The surface this nanobody covers is made of several strands, a helix and adjoining loops, where hydrophobic side chains lie among lysines and an arginine. It belongs to a putative ATP-dependent zinc protease domain-containing protein from a Candidatus Woesearchaeota archaeon. All structures and binding outcomes here are computed rather than measured.

Target sequence: MEKRAVYKGKSVVGLVEDVTVFGKNKGKKLRARIDTGATKSSIDKDLVKELGIGPVIGKRWVKSAHGTTLRPVVKIKIKLSKRKMNYKFTIADRKHMRYKILIGQNILQKHFLIDPSK

Starting nanobody: QVKLEESGGGSVQAGGSLRLSCAASGHTIRNYVMGWFRQVPGKEREGVARILIQLGITWYADSVRDRFTISQDNAKNTVYLQMNSLKLEDTAIYYCTLEDLPDEDFSSSRAVWGQGTQVTVSS

This is the structural model for those sequences.
Amino acid sequence: MEKRAVYKGKSVVGLVEDVTVFGKNKGKKLRARIDTGATKSSIDKDLVKELGIGPVIGKRWVKSAHGTTLRPVVKIKIKLSKRKMNYKFTIADRKHMRYKILIGQNILQKHFLIDPSK
Amino acid sequence: QVKLEESGGGSVQAGGSLRLSCAASGHTIRNYVMGWFRQVPGKEREGVARILIQLGITWYADSVRDRFTISQDNAKNTVYLQMNSLKLEDTAIYYCTLEDLPDEDFSSSRAVWGQGTQVTVSS
């Protein structure tokens, strides 16, 4: 079992990590993509429905490989590397994506350092 | 200017069903939320059901969960509230609302409210 590391008060994460996502009635443990190239985090719309996540608190234009889209924003409690905190996520259609949750810079810059060798 | 046309209210015996409709006109295509609030005289308005139009994600008050279903007809810019297994405590004025979501950096968003539709449930 690989040791989890802390460096200067920040949690060290790899390119894929287990995350627990807490909704209204239940939590769910999933694999999340850690993506330093993404400025904003995103979550699949079907997962939002499944977990009863909401309310939507705003909207944001997001530029992606498919162009620029207007996405709703939710605040979600997640646990990532023993840190359990609320973060903002954009809602996207990730039905055909390998990972239903993408953790971007808005989360990574606060409490995390990335070690691609993990 | 966004306008809302409500319909479908009325009186029904407990255990019965009603369907409310709310048609929106005069708005541009953006992310927005439609739904219903209700108000019993002497009490504050409470949210009943809401739907995020673009994505079809719904939210319900705990008191109506599994009894009420909100749905949309995007071709007609209309939402419906199917109200089943009605109880005496569901008696209220039901207001359709439409709310454009604020940008993340701005806090202000104003809901457009319908005139309200009386729903009365009797035993």

Numbering is sequential along each chain, not by an antibody scheme, and all mutations are in the binder. Initially, CDR2 residues Leu52, Leu55 and Ile57 cover a patch formed by target Val48, Lys49, Pro72 and Ile91, while Trp59 lies along target Ile53 to Val56. In CDR3, Pro102 and Glu104 hydrogen-bond to the backbone of target Lys59, and Asp100 and Glu104 form salt bridges with target Lys59 and Arg60, respectively.

The predicted consequence of D103Y for complex formation is a large loss. Asp103, in CDR3, only grazes target Lys59, and the tyrosine mutant cannot be placed reliably on the target. So marginal a contact does not explain the loss, and the starting design remains the current lead.

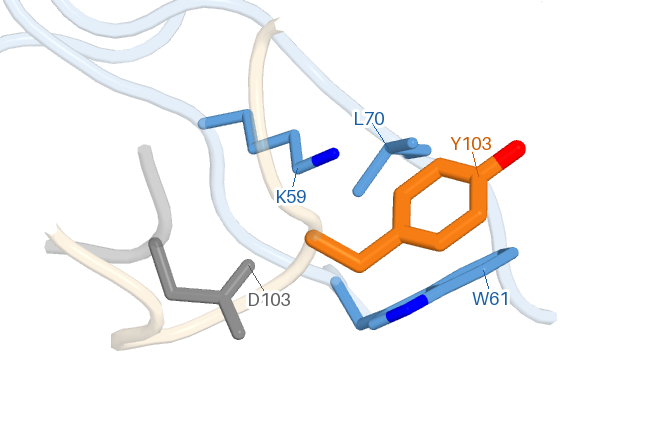
D103Y overlaid on the earlier pose, with the old side chain gray, the new one orange, and target Lys59, Trp61 and Leu70 blue. These views use one predicted model apiece and draw its polar contacts as dashes; the text counts only contacts that most of the models share.

L55F+G56D+D103Y gives a predicted gain in affinity and becomes the current lead. In CDR2, Phe55 keeps the leucine's contacts with target Pro72 and Ile91, reaches Lys45 and Ala92, and adds a backbone hydrogen bond to Lys49. Binder Asp56, like the glycine, only skims target Lys49, while Tyr103 rests against target Lys59 and Leu70. Some contacts disappear, including binder Asn31's hydrogen bond to target Leu70. Fuller coverage of the hydrophobic patch may allow the previously harmful tyrosine to settle, although neither CDR2 mutation is tested alone.

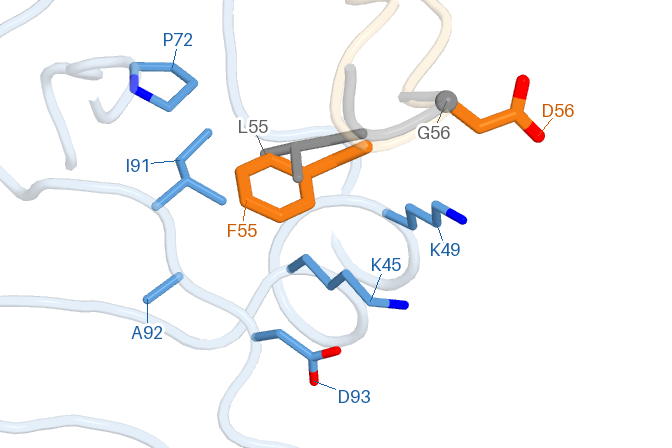
L55F+G56D with target Lys45, Lys49, Pro72, Ile91 and Ala92.

If V33F+F55G+Y103L is made, binding is expected to be far poorer. No dependable binding mode emerges. The mutant gives up the rings facing target Pro72 and Lys59 and enlarges CDR1 Val33, which has no consistent target contact. Lost aromatic packing is a plausible cause, but the effects are not separable.

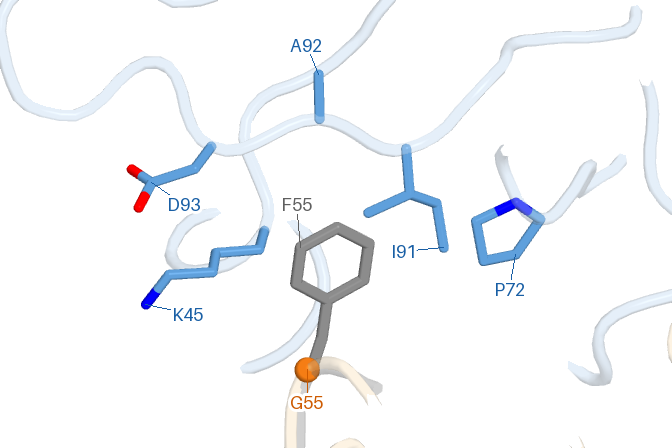
F55G overlaid on the earlier pose, beside target Lys45, Pro72, Ile91 and Ala92.

What I53V does to modelled binding is weaken it. Neither side chain at this CDR2 position holds a steady contact with the target, so any effect is probably indirect, perhaps through support of the loop.

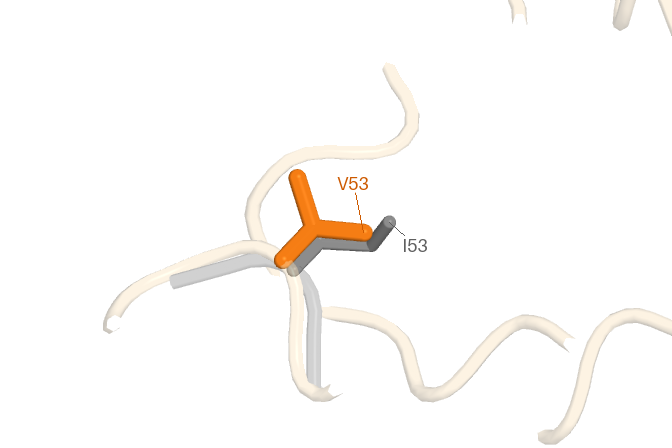
I53V, with no target residue near enough to draw.

Following N31F+L52D+L101V, the complex is predicted to be less stable. In CDR1, Phe31 retains contact with target Leu70 and adds a backbone hydrogen bond to Lys59. Binder Asp52 gains a salt bridge to that lysine but sits against nonpolar target Val56 and Pro72, where a charge may be costly. The shorter Val101 in CDR3 trades target Val56 for Lys59, and binder Trp59 loses its hold on target Ile53 and Val56. The new polar contacts apparently do not compensate.

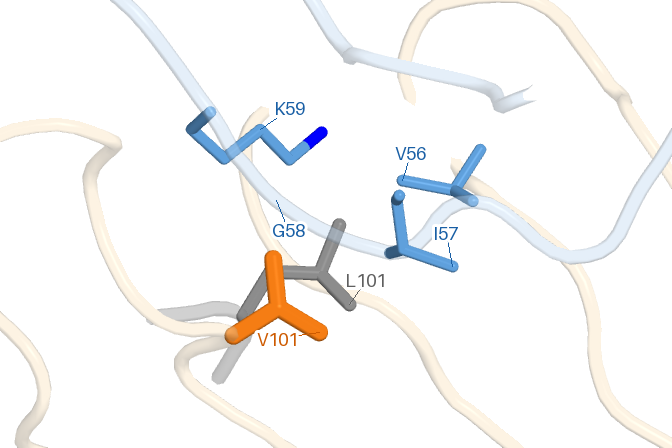
L101V with target Val56, Ile57, Gly58 and Lys59.

Judged against the current lead, R50W confers diminished predicted binding. Arg50 in CDR2 lies just within reach of target Pro55 and Val56, whereas tryptophan finds no lasting contact. Its rigid ring may fit here less readily than a flexible, polar chain.

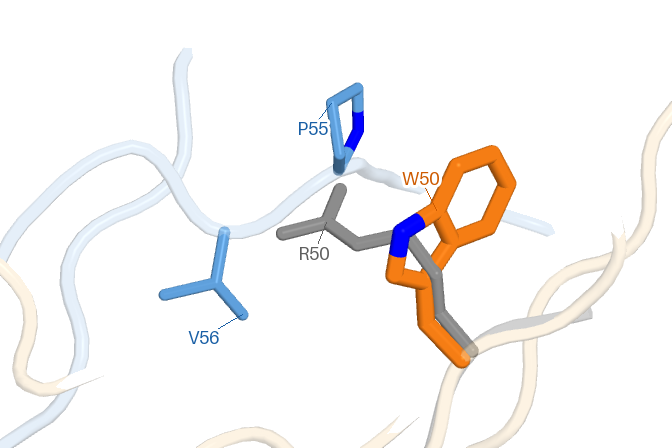
R50W with target Pro55 and Val56.

For I57T, the computed result is a large loss in binding. Binder Ile57 nestles against target Val48, Lys49 and Ile91, and the threonine mutant has no well-defined pose. A smaller side chain bearing a hydroxyl probably suits this largely nonpolar site poorly.

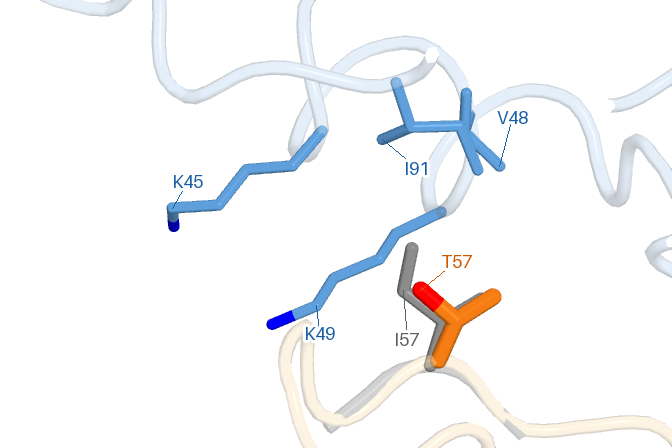
I57T overlaid on the earlier pose, beside target Lys45, Val48, Lys49 and Ile91.

F106E reads as a gain in predicted affinity and is carried forward. Neither residue at this CDR3 position engages the target steadily, so contacts leave the gain unexplained. Longer-range attraction between glutamate and the basic target surface is one possibility.

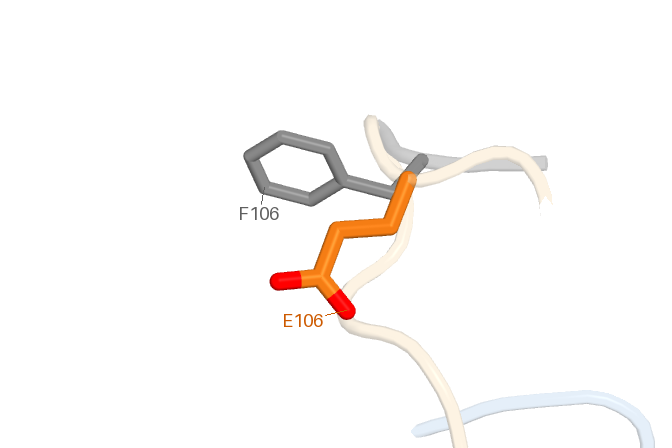
F106E, with no target residue within drawing distance.

With N31D+Q54I+T58A, binding is expected to be better, and all three mutations join the current lead. Binder Asp31 preserves the contact with target Leu70, Ile54 touches target Pro72 less than the glutamine does, and CDR2 position 58 still has no steady partner. Elsewhere, binder Asp56 takes over from Phe55 the backbone hydrogen bond to target Lys49 and adds a salt bridge to it. Binder Leu101 regains target Lys59, while Leu52 loses target Val56. The benefit may come from this rearrangement, with no single mutation identifiable as its source.

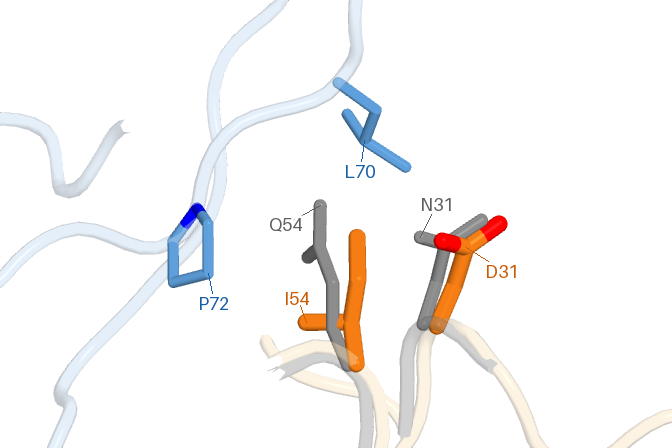
N31D+Q54I with target Leu70 and Pro72.

The effect of I54F+Y103R+E104Y is to weaken modelled binding sharply, leaving the nanobody's placement uncertain. In the current lead, Tyr103 now lies against target Lys59 and Trp61, Glu104 pairs with target Arg60, and Ile54 brushes target Pro72. Adding an arginine and removing an acid beside a basic strand is probably unfavorable, though the ring at binder position 54 could also contribute.

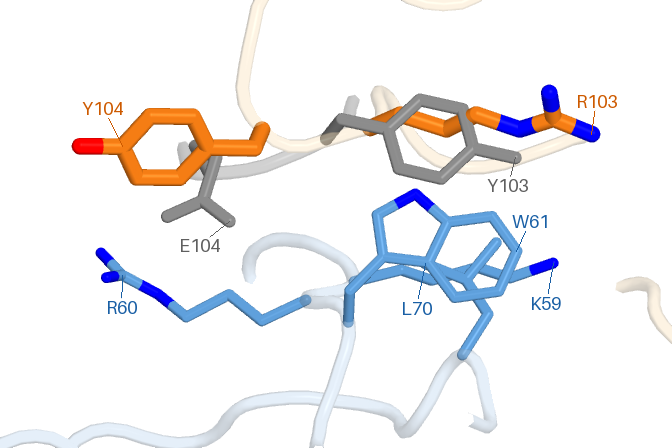
Y103R+E104Y with target Lys59, Arg60, Trp61 and Leu70.

After R50Q+I54D+P102V, the computed complex is far less stable and lacks a reliable geometry. Binder Arg50 and Ile54 make only glancing contacts, but Pro102 sits on target Gly58 and forms a main-chain hydrogen bond with Lys59. Valine may relax a CDR3 shape that supports this pairing, although the two CDR2 mutations cannot be excluded.

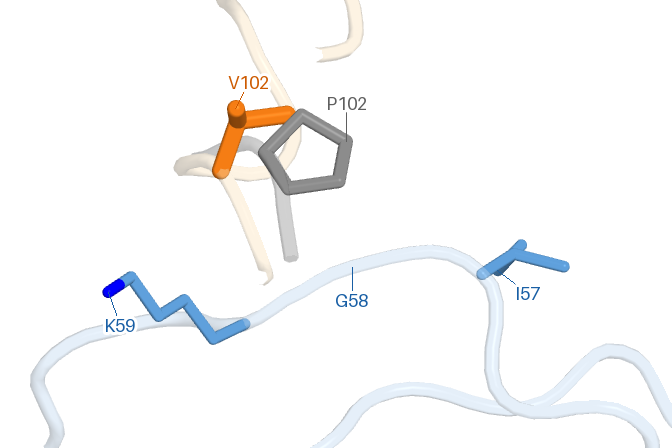
P102V with target Ile57, Gly58 and Lys59.

Relative to the current lead, A111Y confers improved predicted binding and is retained. Neither alanine nor tyrosine at this CDR3 position makes a persistent target contact. However, binder Arg50 gains a hydrogen bond to the backbone of target Val56, and binder Pro102 now reaches target Ile57, suggesting that the tyrosine adjusts how the loops sit.

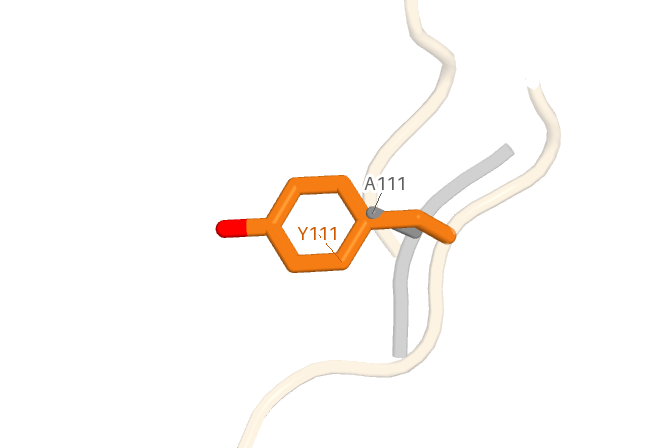
A111Y, with no target residue close enough to show.

The predicted consequence of F55W+L101Q+Y103L is a severe loss in binding, with no trustworthy pose. Tryptophan may be too large for the site Phe55 occupies among target Lys45, Pro72, Ile91 and Ala92. Glutamine puts a polar group where Leu101 covers target Val56, Gly58 and Lys59, and leucine replaces the ring against target Lys59 and Trp61. Any of these could be responsible.

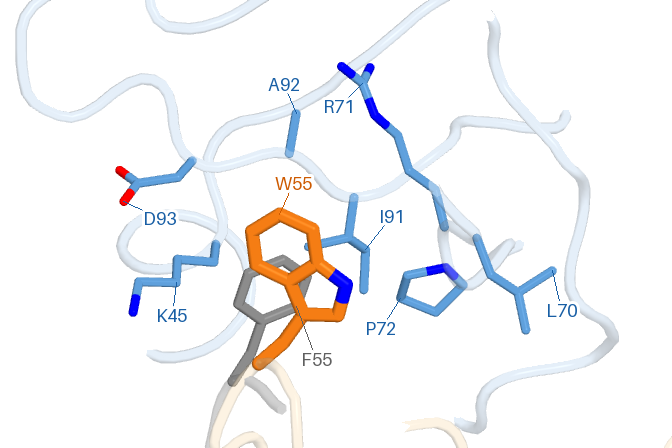
F55W with target Lys45, Pro72, Ile91 and Ala92.

R50Y+D56E+L101G amounts to a large drop in computed affinity, and the mutant cannot be positioned with confidence. In the current lead, Arg50 and Asp56 hydrogen-bond to target Val56 and Lys49, respectively, and both bonds may be disturbed. Glycine also removes Leu101's packing along the target strand and probably loosens CDR3.

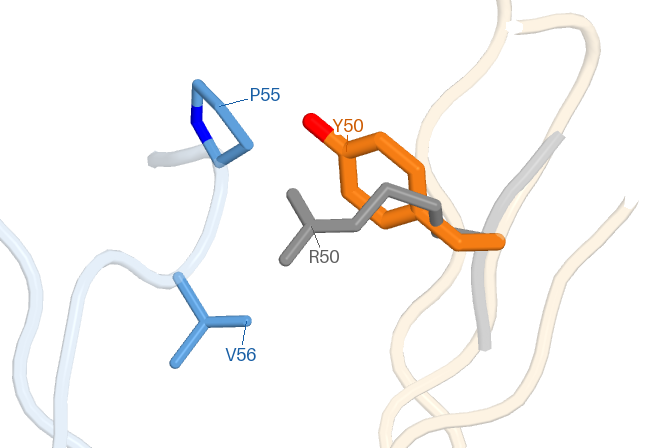
R50Y overlaid on the earlier pose, beside target Pro55 and Val56.

If V33K is introduced, binding is expected to be much poorer. Val33 in CDR1 now lightly touches target Val56, and the lysine mutant yields no convincing pose. Together with the earlier mutant containing V33F, this suggests limited room here, and lysine may carry the further cost of burying a charge.

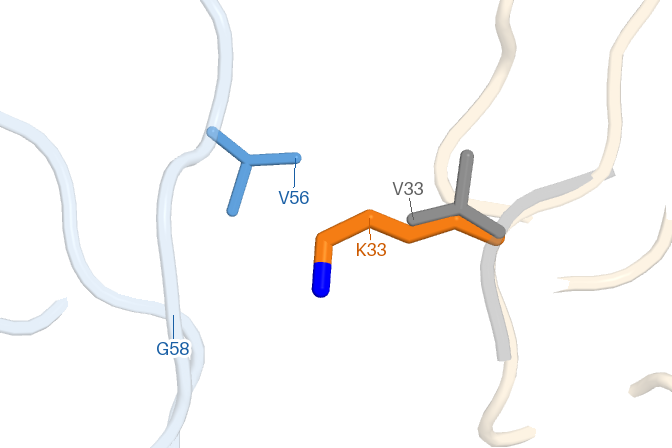
V33K overlaid on the earlier pose, beside target Val56 and Gly58.

The best design overall is N31D+Q54I+L55F+G56D+T58A+D103Y+F106E+A111Y. It has a confidently modelled interface and is predicted to bind far better than the starting nanobody.

Final sequence: QVKLEESGGGSVQAGGSLRLSCAASGHTIRDYVMGWFRQVPGKEREGVARILIIFDIAWYADSVRDRFTISQDNAKNTVYLQMNSLKLEDTAIYYCTLEDLPYEDESSSRYVWGQGTQVTVSS

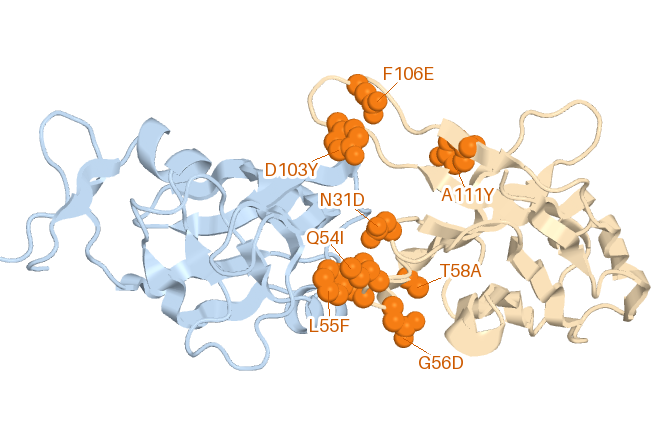
The whole final complex, with the target pale blue, the binder pale orange and the mutated side chains as orange spheres.

The predictions favor a binder that covers the target's hydrophobic patch and pairs with its basic strand. In CDR2, this means nonpolar Leu52 and aromatic Phe55 around target Pro72, aliphatic Ile57 against target Val48 and Lys49, and Trp59 along target Ile53 to Val56, supported by hydrogen bonds from binder Arg50 and Asp56. In CDR3, it means nonpolar Leu101 and Pro102 along target Val56 to Lys59, with acidic Asp100 and Glu104 facing target Lys59 and Arg60. Binder Tyr103 adds packing, but appears in favored designs only alongside Phe55 and Asp56. Framework Asp62 supplies a salt bridge to target Lys24, while binder Glu106 and Tyr111 help without steady contact.

The predictions disfavor a small polar residue at binder position 57, lysine at 33, tryptophan at 50 and valine at 53. Less directly, the combined mutants argue against glycine or tryptophan at 55, replacing Leu101 or Pro102, and making CDR3 more positive beside the target's basic strand.